Student: The target is ribosomal protein bL17 from the Terrabacteria group: MRHQKARHLLGKPADQRKALLRSLTTELLRHEKITTTEARAKAVQSWAEKMVTLAKRGDLHARRQAAAYILDPEVVKKLFNETVTRFTERTGGYTQIVKIAPRMGDGAPMAVIQLL

The starting binder is an antibody Fv: VH: QVQLVQSGAEVKKPGSSVKVSCKASGYTSDKRFMSWVRQAPGQGLEWMGRISIKYGATNYAQKFQGRVTITADKSTSTAYMELSSLRSEDTAVYYCAREKRSESGSYAMAYWGQGTTVTVSS VL: QSVLTQPPSASGTPGQRVTISCSGSSSNDGLDDVNWYQQLPGTAPKLLIYDDNKRPRGVPDRFSGSKSGTSASLAISGLQSEDEADYYCAAYDFSLRAWVFGGGIKLTVL

Structure prediction before any mutation:
């Protein structure tokens, strides 16, 4: 398992998973629709809805919390200025996951996640 | 370039309503927001509210909540602002402004209509 | 809640540099993405500066914006008589989801 130990020097599996989720959440908020595995879509959904909830608060602390997670400042500005406006009257349910055909290489369950 | 052309001046009695139109012409791919701003004689600018063109969602300044209604008709590229229960203090010039998103993701009121004078008198 | 404060008036002489100020309230610390609007007498406002310090196409480079903490400034170099106008700062309050204007400052060119 020498290659597994080299991975520890480059980053732990948990750190890699967290970085991927931040990237996917950022891209969901940027494009409002992404395709990924079903498991990742569910994890991204949780984070994306937390980010929308922060935007509904809108105060300085909420913006700083969102900026600490979202990788692109332009996406934070979009979220707080534009995206939130269509969710002001809701308390959750800001995203939808739709299952699609499994991935060809490994048969992974796939999904589309989108903002509503 | 975007041009915003507003409806003509209006004289209204207290207690009535006014509805000002704002027609957008020219090309724009940026269908973000239309804002409404008013200016009483000798006074500063006062933001009233905005509408998301794409989603129809509105946000109103707290002062006007309950009296202002902003709508849009995509088929005619026209936005409307209606202010009800008019008082003499509502005498002002009313502007529409199209918001543009900058390359950094921030917003600005980049294009303005010519203004519509509304006079409220008995 | 956000409040933007501007002095009510300023003056300058042709050719000089004038600085116009705008201050945020304590609840809006870290004033961001400040816009400046020029309103010539009898006309609609015009966007002069966005993103604190950027000029739209067609705005002369003698207009410049800056920001430090809760204060923003508009500088006008080479002051001209046609610069006599009202100047407004503006910022977006994300918690109120509302634009906030400063009270405006009347610039007189002597």

How does it sit?

Tutor: Its heavy chain (HC) and light chain (LC), each numbered sequentially, meet a mostly helical patch. HC loops cover target Asn81, Glu82, Thr85 and Arg86, while LC loops reach target Gly58, Lys77 and Phe80. All structures and outcomes here are predictions, not measurements.

Student: LC Arg97 in CDR-L3 hydrogen-bonds to the target's Lys56 backbone and touches Thr88. Would Arg97Lys disrupt binding?

Tutor: No, predicted binding looks undisturbed. Lysine bonds to the backbones of target Ala55 and Lys56 and lies against Lys56 and Val84, while LC Tyr92 loses target Asn81. The trade seems even, and the starting design remains the incumbent.

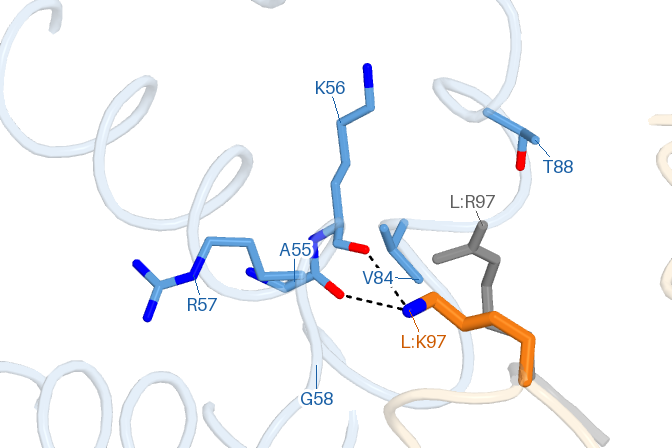
LC Arg97Lys, old side chain gray and new orange, with target Ala55, Lys56, Val84 and Thr88 in blue. In every panel, a dashed line is a polar contact in that particular model; the text counts only contacts that most of the models share.

Student: HC Ala57 in CDR-H2 rests on target Thr85. What happens to affinity with Ala57Val?

Tutor: Predicted affinity holds steady. Valine touches the same threonine, so its extra bulk apparently adds little.

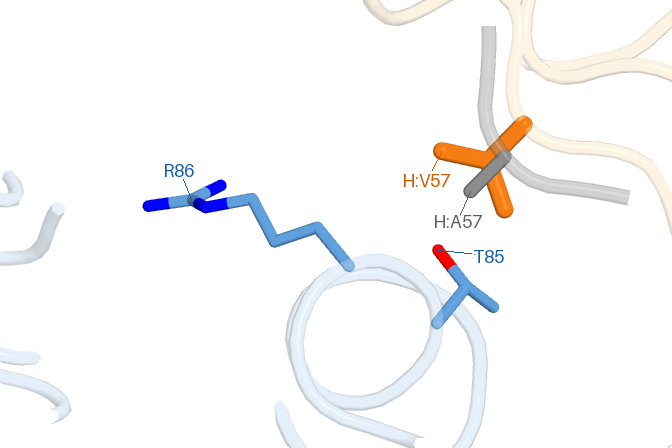
HC Ala57Val, with target Thr85 and Arg86.

Student: LC Ser95 in CDR-L3 touches target Gly58. What does Ser95Thr do to the interaction?

Tutor: Nothing notable; the modelled interaction holds. Threonine hydrogen-bonds to that glycine's backbone, without evident benefit.

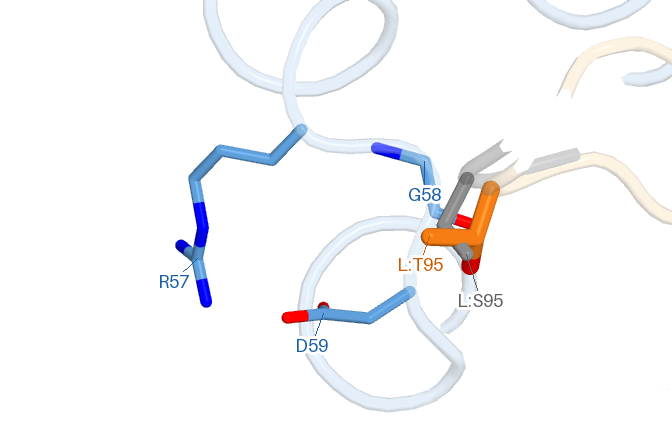
LC Ser95Thr, with target Arg57, Gly58 and Asp59.

Student: HC Tyr55 in CDR-H2 hydrogen-bonds to target Glu32 and Arg86, and leans on the latter. Would Tyr55Lys disrupt binding?

Tutor: No, computed binding is about the same. Lysine forms a salt bridge with the glutamate but lies against the arginine, so attraction and repulsion may cancel.

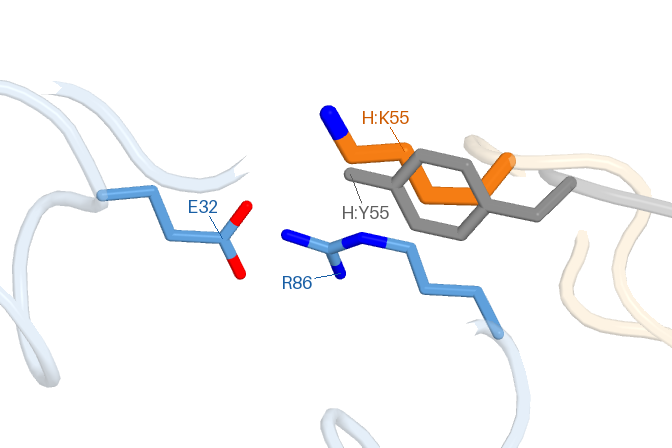
HC Tyr55Lys, with target Glu32 and Arg86.

Student: HC Arg32 in CDR-H1 has no stable target contact. How does affinity respond to Arg32Trp?

Tutor: Predicted affinity falls. Tryptophan finds no lasting partner either, and LC Arg97 gains packing against target Lys56. These contacts don't explain the loss.

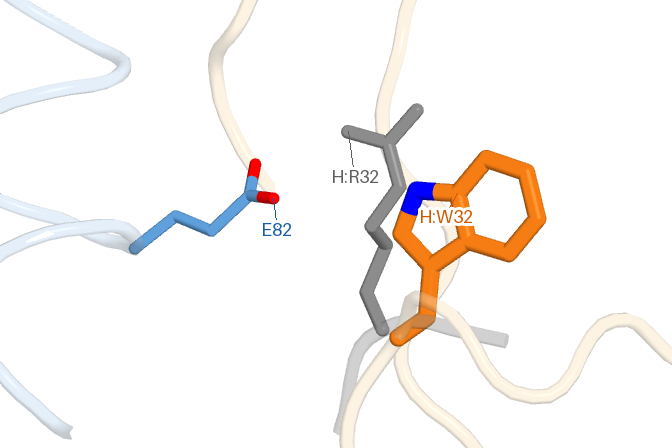
HC Arg32Trp, with target Glu82.

Student: Back at LC Ser95, against target Gly58, what does Ser95Asn do?

Tutor: The predicted interaction holds. This variant makes a backbone-to-backbone hydrogen bond with the glycine, but polar bonding here again seems to earn little.

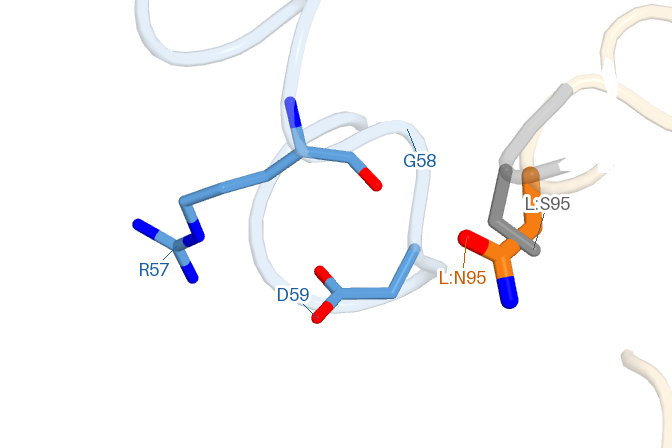
LC Ser95Asn, with target Arg57, Gly58 and Asp59.

Student: LC Tyr92 in CDR-L3 lies against target Asn81. Would Tyr92His disrupt binding?

Tutor: Yes, predicted binding weakens. Histidine touches and hydrogen-bonds to the asparagine, but HC Arg50 loses its bond to that side chain, LC Phe94 loses contact with it, and HC Ala57 leaves target Thr85. The larger ring may keep the surrounding interface aligned.

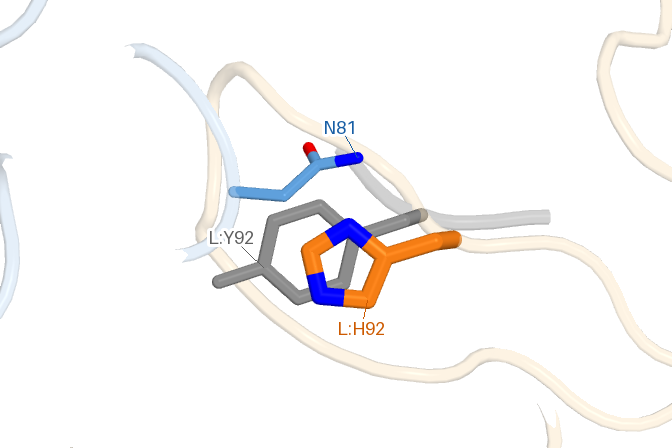
LC Tyr92His, with target Asn81.

Student: HC Arg50 in CDR-H2 hydrogen-bonds to both backbone and side chain of target Asn81. What happens to affinity with Arg50Met?

Tutor: Predicted affinity falls sharply, and the binder cannot be placed reliably. Methionine's side chain cannot donate hydrogen bonds, so the mutation probably removes an anchor.

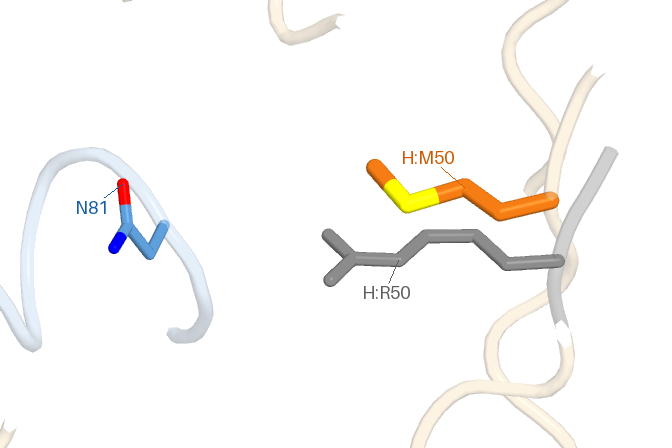
HC Arg50Met, with target Asn81.

Student: LC Asp33 in CDR-L1 forms a salt bridge with target Lys77. Tell me what Asp33Asn does.

Tutor: It loosens the modelled interaction. Asparagine keeps no steady contact, and HC Arg50 loses its bond to the target's Asn81 side chain. Since the size barely changes, the missing charge is the likely cause.

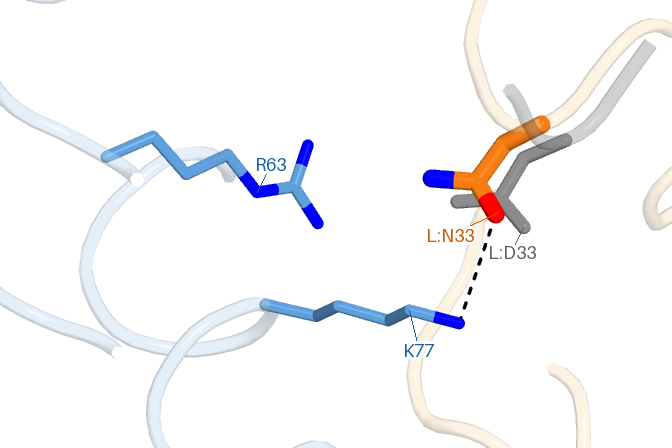
LC Asp33Asn, with target Arg63 and Lys77.

Student: HC Arg101 in CDR-H3 forms salt bridges with target Glu74 and Glu82, close to the target's positive Lys78. Would Arg101His disrupt binding?

Tutor: Yes, binding is predicted to suffer. Histidine only grazes target Glu82, probably being too short and too weakly charged to span the glutamates.

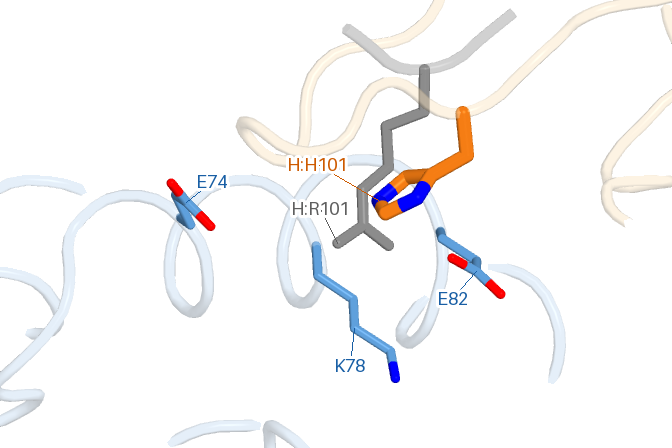
HC Arg101His, with target Glu74, Lys78 and Glu82.

Student: Returning to LC Asp33, paired with target Lys77, what happens to affinity with Asp33Lys?

Tutor: Computed affinity drops steeply, and no dependable bound structure emerges. Two positive charges would probably repel here, which fits charge reversal costing more than neutralization.

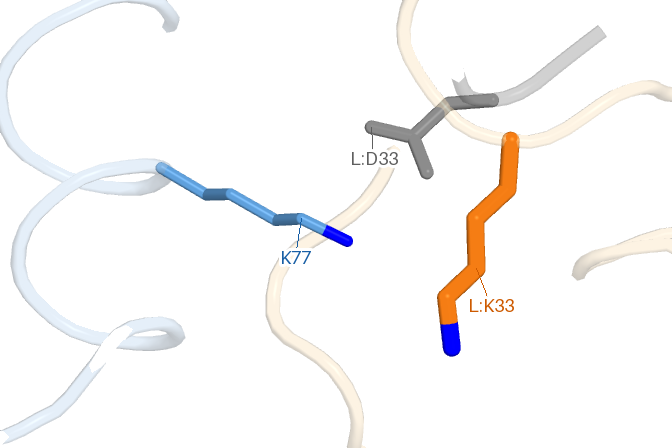
LC Asp33Lys, with target Lys77.

Student: The incumbent still has LC Ser95 touching target Gly58. What does Ser95Pro do to the interaction?

Tutor: It tightens the predicted interaction, and this variant becomes the incumbent. Proline rests on the same glycine. Its ring may hold the loop in a suitable shape, as serine, threonine and asparagine would not.

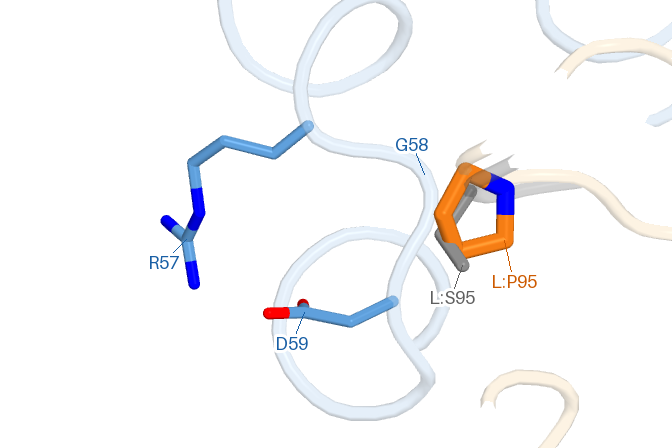
LC Ser95Pro, with target Arg57, Gly58 and Asp59.

Student: Next door, LC Phe94 nestles among target Gly58, Arg63, Phe80 and Asn81. Would adding Phe94Tyr disrupt binding?

Tutor: No, it enhances predicted binding and joins the proline in the incumbent. Tyrosine touches the same residues. Its hydroxyl might suit these partly polar surroundings, but the contacts don't explain the gain.

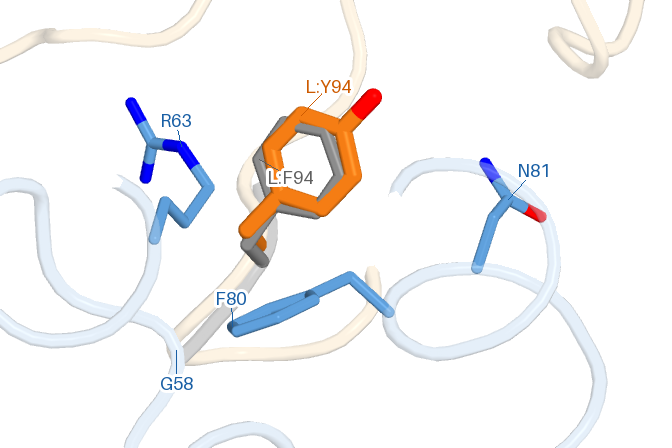
LC Phe94Tyr, with target Gly58, Arg63, Phe80 and Asn81.

Student: LC Arg97 still bonds to the target's Lys56 backbone and touches Thr88. What happens to affinity when Arg97Lys enters this incumbent?

Tutor: Predicted affinity rises, and the mutation is kept. Lysine again bonds to the backbones of target Ala55 and Lys56 and lies against Lys56 and Val84. HC Tyr107 gains target Lys78, while HC Phe33 loses target Thr85. This time LC Tyr92 keeps its contact, so the altered loop may accommodate lysine better than the starting loop does.

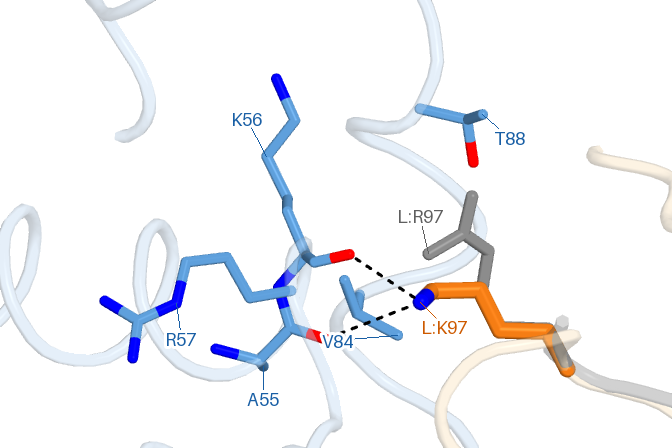
LC Arg97Lys, with target Ala55, Lys56, Val84 and Thr88.

Student: Which variant is best overall?

Tutor: LC Phe94Tyr/Ser95Pro/Arg97Lys, which has a confidently modelled interface and is predicted to bind far better than the start: VH: QVQLVQSGAEVKKPGSSVKVSCKASGYTSDKRFMSWVRQAPGQGLEWMGRISIKYGATNYAQKFQGRVTITADKSTSTAYMELSSLRSEDTAVYYCAREKRSESGSYAMAYWGQGTTVTVSS VL: QSVLTQPPSASGTPGQRVTISCSGSSSNDGLDDVNWYQQLPGTAPKLLIYDDNKRPRGVPDRFSGSKSGTSASLAISGLQSEDEADYYCAAYDYPLKAWVFGGGIKLTVL

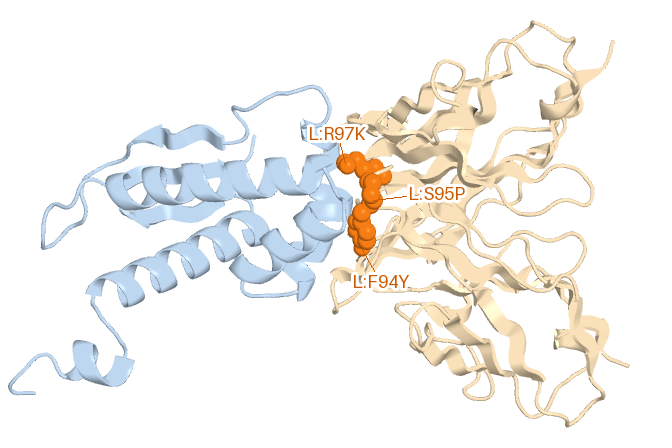
The whole final complex, target pale blue and binder pale orange, with LC Phe94Tyr/Ser95Pro/Arg97Lys as orange spheres.

Student: So what does this target want from a binder?

Tutor: The predictions favor surrounding target Asn81 with a hydrogen-bonding arginine at HC 50 and tyrosines at LC 92 and 94. They also favor a negative charge at LC 33 facing target Lys77, and arginines at HC 32 and 101. In the final model, HC Arg32 pairs with target Glu82, while HC Arg101 bonds to the target's Glu74 backbone and lies against Lys78.

Near the target's Gly58 loop, they prefer rigid proline at LC 95 and, alongside LC Tyr94 and Pro95, lysine at LC 97. HC 55 and 57 tolerate the mutations tried, without gain. The predictions disfavor histidine at LC 92 or HC 101, tryptophan at HC 32 and asparagine at LC 33, and most strongly methionine at HC 50 or a reversed charge at LC 33.